# Mutating an antibody Fv against a DUF1036 protein

The target is a DUF1036 domain-containing protein from Streptomycetaceae.

Target sequence: MLKFINGYSAKINVMIERLDNGCRPEPWRRTGWWVIEPGGSKVAYGGDLADVNRYWYWFAFATDGRKWSGPFPENVPHSVFDWCPDVASSPSMNIGMRKLDVNGADDKVLRLVQ

Starting Fv, numbered sequentially along each chain: VH: EVQLVQSGAEVKKPGASVKVSCKASGYTYHRNKIHWVRQAPGQGLEWIGGIYPHAGLAYYRRKFQGRVTMTADTSTSTVYMELSSLRSEDTAVYYCARHYLTLDVYFYGLEYWGQGTLVTVSS VL: DVQVTQSPSSLSASVGDRVTITCRSSQSLLSDSGKNFLSWYLHKPGKAPQLLIYDASTRASGVPDRFSGSGSGTDFTLTISSLQPEDFATYYCLQTYSTPGTFGQGTKVEIK

A model of the two together, with the target as the first chain:
Amino acid sequence: MLKFINGYSAKINVMIERLDNGCRPEPWRRTGWWVIEPGGSKVAYGGDLADVNRYWYWFAFATDGRKWSGPFPENVPHSVFDWCPDVASSPSMNIGMRKLDVNGADDKVLRLVQ
Amino acid sequence: EVQLVQSGAEVKKPGASVKVSCKASGYTYHRNKIHWVRQAPGQGLEWIGGIYPHAGLAYYRRKFQGRVTMTADTSTSTVYMELSSLRSEDTAVYYCARHYLTLDVYFYGLEYWGQGTLVTVSS
Amino acid sequence: DVQVTQSPSSLSASVGDRVTITCRSSQSLLSDSGKNFLSWYLHKPGKAPQLLIYDASTRASGVPDRFSGSGSGTDFTLTISSLQPEDFATYYCLQTYSTPGTFGQGTKVEIK
Repeated sequence: MLKFINGYSAKINVMIERLDNGCRPEPWRRTGWWVIEPGGSKVAYGGDLADVNRYWYWFAFATDGRKWSGPFPENVPHSVFDWCPDVASSPSMNIGMRKLDVNGADDKVLRLVQ
Repeated sequence: EVQLVQSGAEVKKPGASVKVSCKASGYTYHRNKIHWVRQAPGQGLEWIGGIYPHAGLAYYRRKFQGRVTMTADTSTSTVYMELSSLRSEDTAVYYCARHYLTLDVYFYGLEYWGQGTLVTVSS
Repeated sequence: DVQVTQSPSSLSASVGDRVTITCRSSQSLLSDSGKNFLSWYLHKPGKAPQLLIYDASTRASGVPDRFSGSGSGTDFTLTISSLQPEDFATYYCLQTYSTPGTFGQGTKVEIK
């Protein structure tokens, strides 16, 4: 499973991008938002991570403007979503995702801190 | 702008391997896929496979499974296609290609093509 | 695998003629978003293929207005409204809805 823990002082919103060979035309599924209260946690994916792909992508932001971002660009909507690549969104925003290397692990826990 | 520059022509014997490179300048997006397509003399275009360079994820047409390997060096923005156990029928021009994909535009046609690499397999 | 079949395999036409080429897919290429993952290419010997049409009907940048695409789902058409001397080439459709991607067998257009 992929689990996020809010170790930050404000509510956070989390998204992931994962391999899904059921998506058309490309196998990159975007899913969000998991809303996590301070001290809370959410499971973003319940299956074995390495069975899906070695590399996973994620992004988070807090209601106070703090971001957990990286160099992997993506477009996401403001509302809850579960999308294959061909879906257009409006209104939307451009974000930078982080790359998670699960390296054969079936489970990862990401704790978001200051 | 986007440019795909391939390595030069190769002459190989049956049973050998060939590795063709494709440098994809302006390449920054993890969802960008590099496709490999060939045309043998007197034949049509044939899709070989594709790679997502940042994910290290490659997909091959079944006919090439076990003989083709696609790899990427993201530090040099270069992808490679290696074809092993070469036969005379593998003589072809090999192309790399990619679609135009930005954060706001989903454009799935193969707009950008390399110049082609002639691979000749002769005994 | 998704099969795509072009018709005709070759044709001869004069400059100024209207030319139509068809592509038929073994399964629908229409996504849930309403896009058809079917594209058309022009290929001349010694040159890289050139994208003409994507999403079944959208002209690529710099492609003349005489080229148009139509169709949805399984049946697609490329039309050249007035054939020019530079349009002598082989034309291919490509489905990219499902991996592996699949080219049609090609249509050779010869100028009389």

All structures and outcomes here are computed predictions, not laboratory measurements.

## Variant 1

VH Arg31 forms a salt bridge with target Glu74 and lies against Trp28. VH Tyr108 touches target Pro25 and Glu26, VL Phe37 touches Pro25 and Asp86, and VL Ser98 grazes Arg24. With the starting Fv as the reference, what follows from mutating VH arginine 31 to leucine, VH tyrosine 108 to tryptophan, VL phenylalanine 37 to asparagine and VL serine 98 to tryptophan?

Result: A large predicted loss. No reliable binding arrangement emerges, though removing a salt bridge and aromatic packing may contribute.

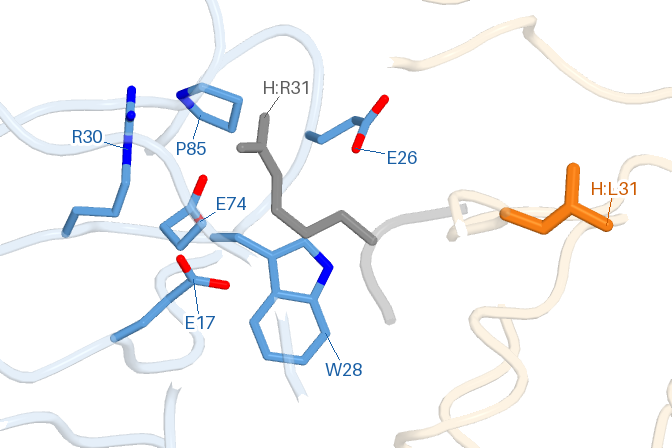
VH arginine 31 to leucine, overlaid on the reference pose near target Trp28 and Glu74, with the old side chain gray, the new orange and target residues blue. Throughout, dashed lines are the polar contacts of just the one model drawn; the discussion ignores those that don't recur across predictions.

## Variant 2

VL Ser31 hydrogen-bonds to target Asp86. What does mutating serine 31 to lysine do?

Result: It brings a predicted loss and an uncertain pose. Although lysine complements aspartate's charge, a short hydroxyl side chain probably fits better.

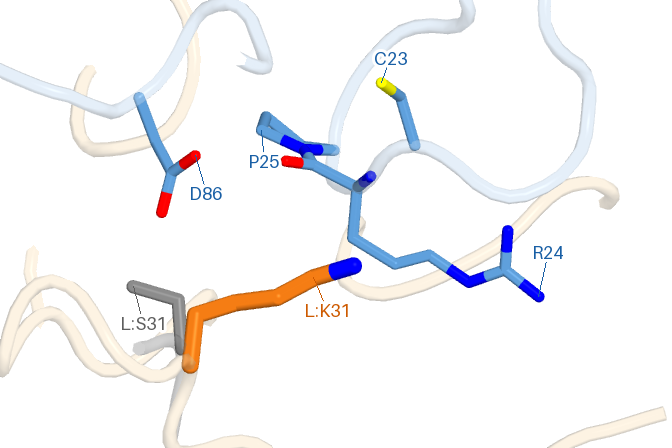
VL serine 31 to lysine, overlaid on the reference pose near target Arg24 and Asp86.

## Variant 3

VH Arg31 pairs with target Glu74, and VH Tyr106 hydrogen-bonds to target Arg30. How do arginine 31 to tyrosine and tyrosine 106 to tryptophan fare together?

Result: The predicted loss is large, and the new contacts are unresolved. Both polar interactions may have been sacrificed for bulky rings.

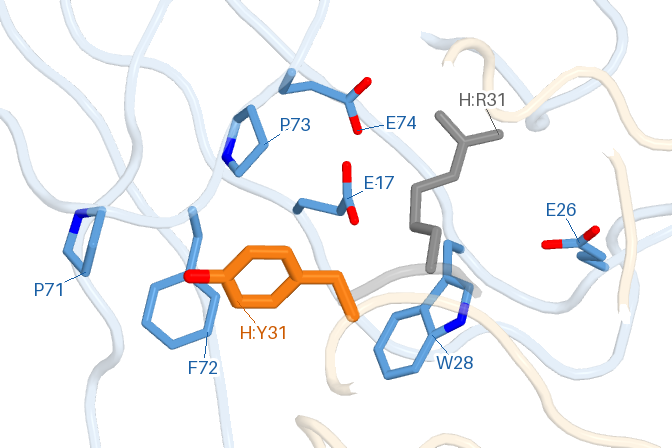
VH arginine 31 to tyrosine, overlaid on the reference pose near target Glu17 and Glu74.

## Variant 4

VH Tyr52 rests on target Pro27 and Trp28, VH Leu57 on Leu19, and VL Tyr97 on Arg24, while VL Ser33 hydrogen-bonds to target Asp86. What happens with VH tyrosine 52 to phenylalanine, VH leucine 57 to isoleucine, VL serine 33 to arginine and VL tyrosine 97 to leucine?

Result: A loss is predicted, without a dependable pose. Crowding at target Asp86 is one possible cause among several.

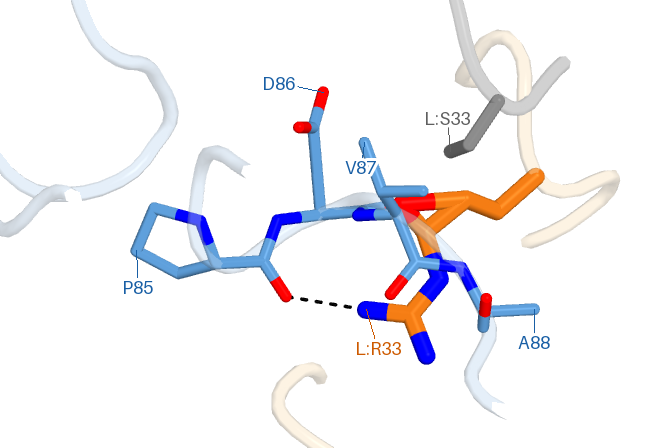
VL serine 33 to arginine, near target Asp86 and Val87.

## Variant 5

VH Ala55 contacts target Trp28, and VH Leu101 grazes Glu26. What comes of alanine 55 to aspartate with leucine 101 to phenylalanine?

Result: A large predicted gain makes this the reference. VH Asp55 hydrogen-bonds to target Asn53 and Tyr57 and nestles against Trp28, Tyr55 and Tyr57. VH Phe101 makes no lasting contact, so the new hydrogen bonds are the likelier cause.

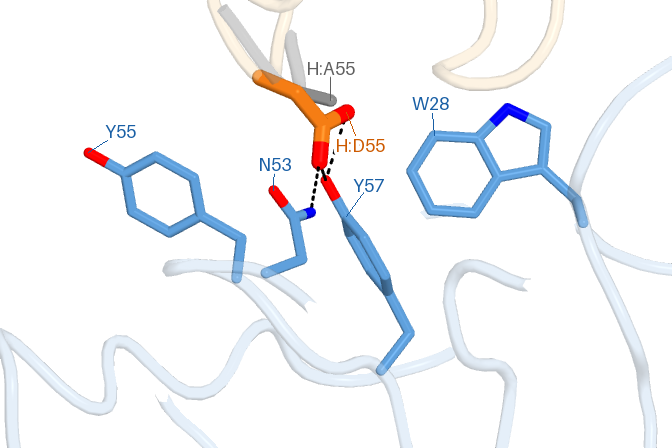
VH alanine 55 to aspartate, near target Trp28, Asn53 and Tyr57.

## Variant 6

VH His30 hydrogen-bonds to target Glu17 and touches Trp28, Tyr57 and Phe72. VH Tyr52 contacts target Pro27 and Trp28, VH Tyr59 hydrogen-bonds to Asn21, and VH Tyr108 meets Pro25. What about histidine 30 to tryptophan, tyrosine 52 to methionine, tyrosine 59 to phenylalanine and tyrosine 108 to tryptophan?

Result: These mutations give a large predicted loss. The Fv cannot be placed reliably, perhaps because hydrogen bonding and ring fit are disturbed together.

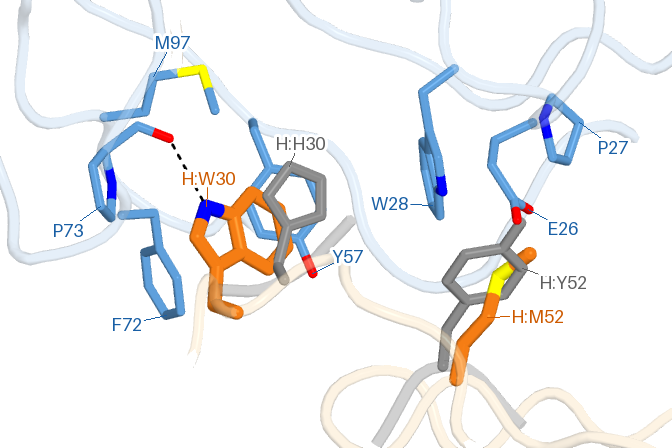
VH histidine 30 to tryptophan and tyrosine 52 to methionine, near target Trp28 and Phe72.

## Variant 7

VH Gly56 has no stable target contact. Does glycine 56 to glutamate matter?

Result: Essentially no change is predicted, and the reference stays. The glutamate also makes no sustained contact.

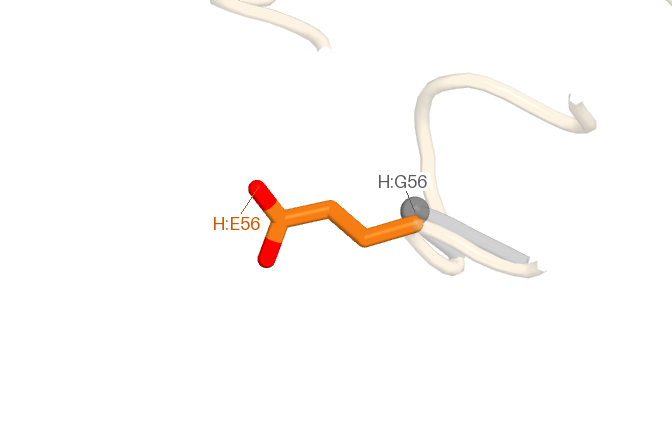
VH glycine 56 to glutamate, with no target residue close enough to draw.

## Variant 8

VH Gly56, His99 and Glu111 lack stable target contacts, while VL Thr96 grazes target Pro25. What follows from VH glycine 56 to glutamate, histidine 99 to tyrosine and glutamate 111 to leucine, plus VL threonine 96 to valine?

Result: A predicted gain, and all four enter the reference. VH Tyr99 now hydrogen-bonds to target Glu26, plausibly helping through its longer reach, though its effect is not isolated. VH Glu56 brushes target Arg54 and Tyr55, VL Val96 still grazes Pro25, and VH Leu111 stays unengaged.

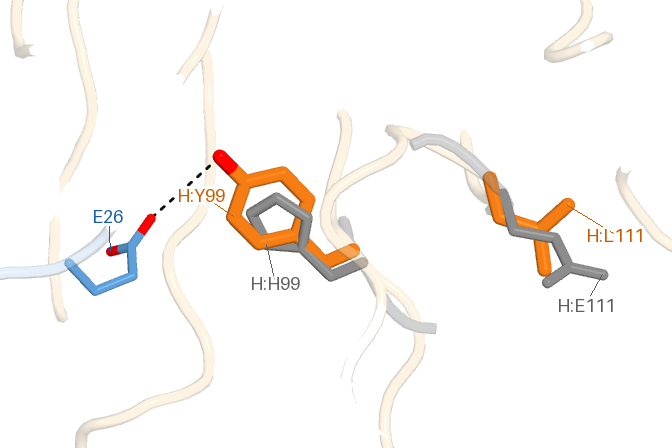
VH histidine 99 to tyrosine and glutamate 111 to leucine, with target Glu26.

## Variant 9

VH Lys33 forms a salt bridge with target Glu26. How does lysine 33 to histidine fare?

Result: The outcome is a predicted loss. Histidine offers only a hydrogen bond, and VH Tyr99 loses its own bond to Glu26. This target carboxylate appears to prefer a positive partner.

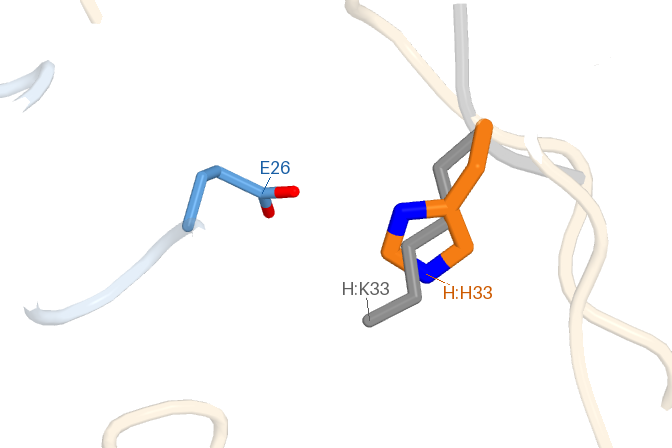
VH lysine 33 to histidine, near target Glu26.

## Variant 10

VL Gly101 makes no lasting target contact. What does glycine 101 to serine do?

Result: It yields a predicted gain and joins the reference. Serine makes no lasting contact either, so the contacts leave this unexplained.

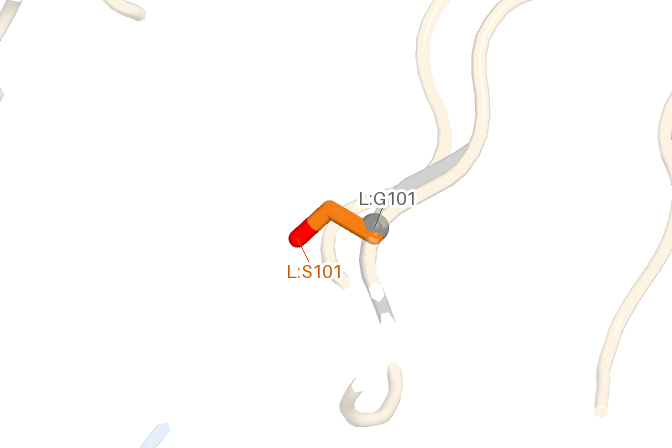
VL glycine 101 to serine, with no target residue close enough to draw.

## Variant 11

VH Phe101 has no stable target contact. What happens on reverting phenylalanine 101 to leucine?

Result: The prediction is about level, and the reference keeps phenylalanine. Leucine stays unengaged, while VH Arg31 picks up target Pro85. This points to VH Asp55 as the source of variant 5's predicted gain.

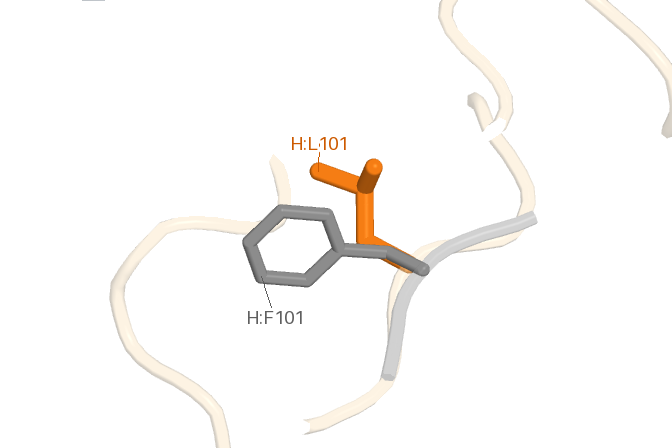
VH phenylalanine 101 to leucine, with no target residue close enough to draw.

## Variant 12

VH Arg31 now forms salt bridges with target Glu17 and Glu74, and VH Lys33 with Glu26. What comes of arginine 31 to proline with lysine 33 to leucine?

Result: A predicted loss. VH Pro31 only skims the target, VH Leu33 hydrogen-bonds to Glu26 through backbone, and VH His30 loses its bond to Glu17 and its packing. New contacts from VH Tyr52 and His54 apparently cannot offset this and the missing salt bridges.

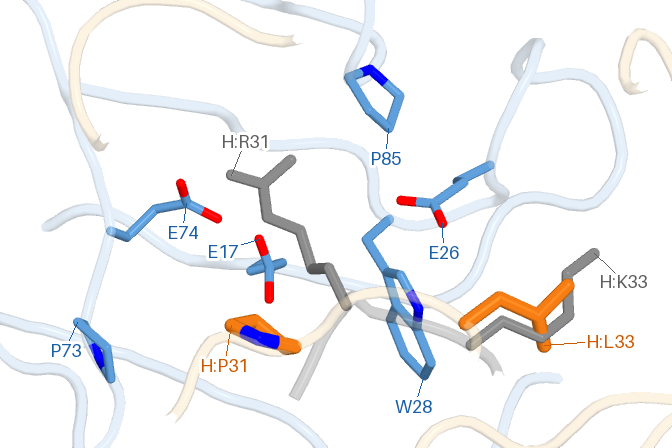
VH arginine 31 to proline and lysine 33 to leucine, near target Glu17, Glu26 and Glu74.

## Variant 13

VH Tyr27 touches target Pro73, and VH Tyr52 hydrogen-bonds to Glu26 while resting on Pro27 and Trp28. VH Tyr106 grazes target Arg30 and Pro85, and VL Phe37 contacts Pro25 and Asp86. What about VH tyrosine 27 to phenylalanine, tyrosine 52 to glutamine and tyrosine 106 to glutamine, plus VL phenylalanine 37 to glutamate?

Result: A large loss is predicted, with no trustworthy pose. Removing rings and placing a negative charge near target Asp86 could both contribute.

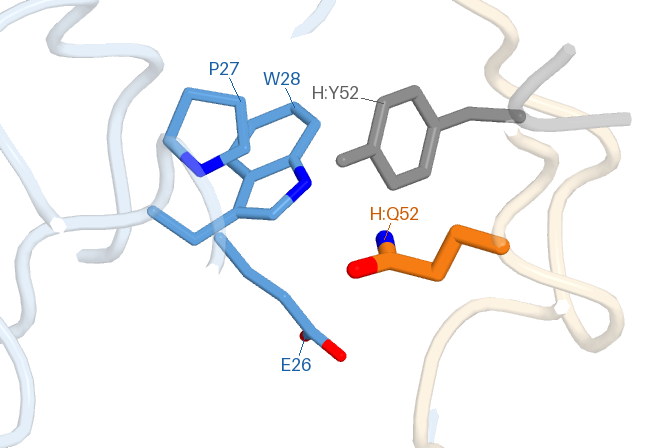
VH tyrosine 52 to glutamine, near target Glu26, Pro27 and Trp28.

## Variant 14

VH Lys33 pairs with target Glu26, and VH Asp104 grazes Asn75. How do lysine 33 to arginine and aspartate 104 to leucine fare?

Result: No appreciable change is predicted, so neither is kept. Arginine preserves the salt bridge, suggesting that either positive side chain serves. Leucine settles against target Asn75 and VL Tyr97 adds a backbone hydrogen bond with Arg24, without net benefit.

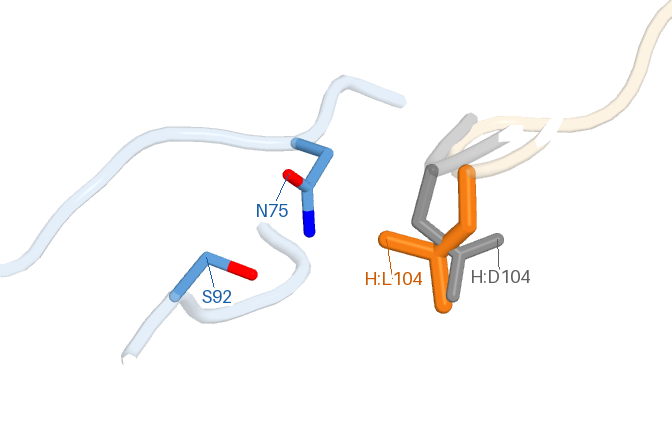
VH aspartate 104 to leucine, near target Asn75 and Ser92.

## Variant 15

VH Tyr52 and Tyr59 hydrogen-bond to target Glu26 and Asn21, respectively. VH Leu103 lies against target Pro73, Glu74 and Asn94, and VL Ser98 against Arg24. What follows from VH tyrosine 52 to asparagine, tyrosine 59 to isoleucine and leucine 103 to lysine, plus VL serine 98 to phenylalanine?

Result: The combination brings a large predicted loss. Both hydrogen bonds vanish, VH Asn52 merely brushes target Trp28, and VH Lys103 retains only Asn94. VL Phe98 keeps target Arg24, but VH Asp55 loses Tyr57. The damage is probably cumulative.

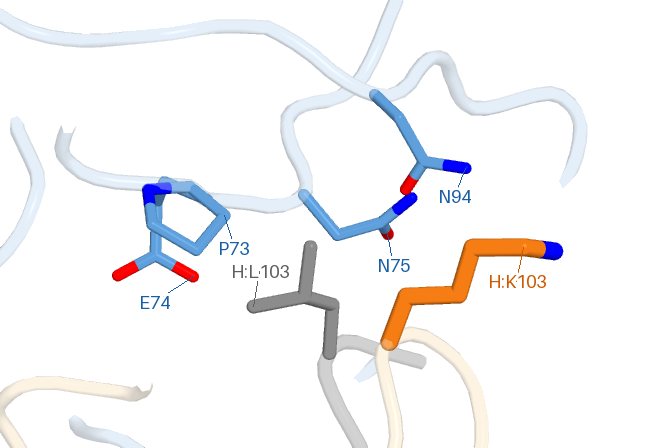
VH leucine 103 to lysine, near target Pro73, Glu74 and Asn94.

## Variant 16

VH Asp55 hydrogen-bonds to target Tyr57 and touches Trp28, while VH Tyr108 rests on Pro25 and Glu26. What happens with aspartate 55 to alanine and tyrosine 108 to phenylalanine?

Result: A predicted loss. VH Ala55 keeps only target Trp28, and VH Arg31 loses its bridge to Glu17. Phenylalanine preserves the ring's contacts, making the missing aspartate the likelier cause.

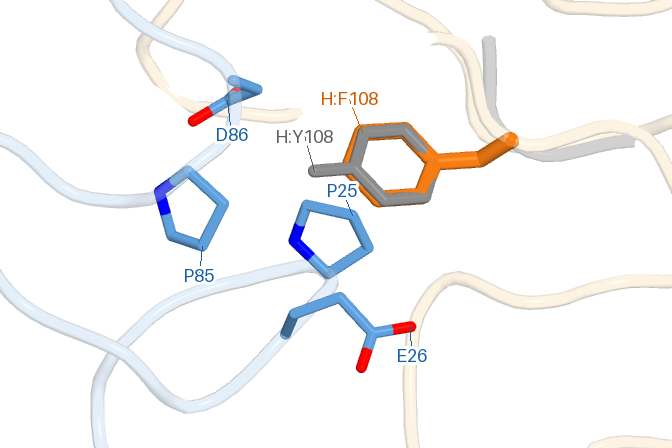
VH tyrosine 108 to phenylalanine, near target Pro25 and Glu26.

## What this target wants

Variant 10 is the best design, a large predicted gain over the start. It carries VH Asp55, Glu56, Tyr99, Phe101 and Leu111, with VL Val96 and Ser101.

Final Fv: VH: EVQLVQSGAEVKKPGASVKVSCKASGYTYHRNKIHWVRQAPGQGLEWIGGIYPHDELAYYRRKFQGRVTMTADTSTSTVYMELSSLRSEDTAVYYCARYYFTLDVYFYGLLYWGQGTLVTVSS VL: DVQVTQSPSSLSASVGDRVTITCRSSQSLLSDSGKNFLSWYLHKPGKAPQLLIYDASTRASGVPDRFSGSGSGTDFTLTISSLQPEDFATYYCLQVYSTPSTFGQGTKVEIK

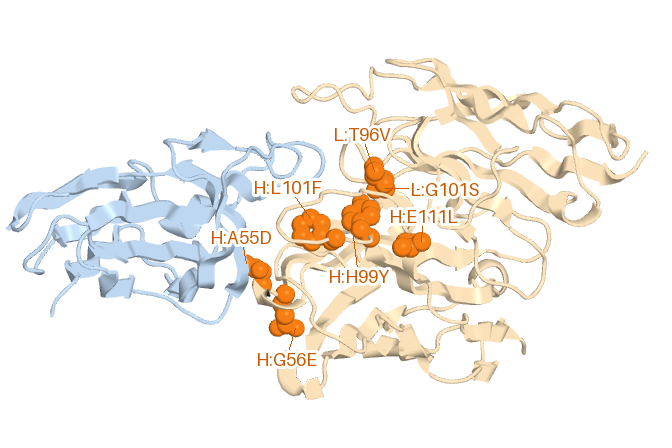
The final complex, with the target pale blue, the Fv pale orange and side chains differing from the start as orange spheres.

The predictions favor aspartate at VH 55, hydrogen-bonding to target Tyr57, and positive side chains facing the target's glutamates: arginine at VH 31 for Glu17 and Glu74, and lysine or arginine at VH 33 for Glu26. They also favor a small hydroxyl at VL 31 beside target Asp86.

Less directly, combined mutations support keeping the hydrogen bonds of VH His30, Tyr52, Tyr59 and Tyr99 and of VL Ser33. They likewise support rings at VH 108 and VL 37 over target Pro25, and VH Leu103 against target Pro73.

The predictions disfavor neutralizing the salt bridges, placing long basic side chains beside target Asp86, and replacing several contacting rings at once.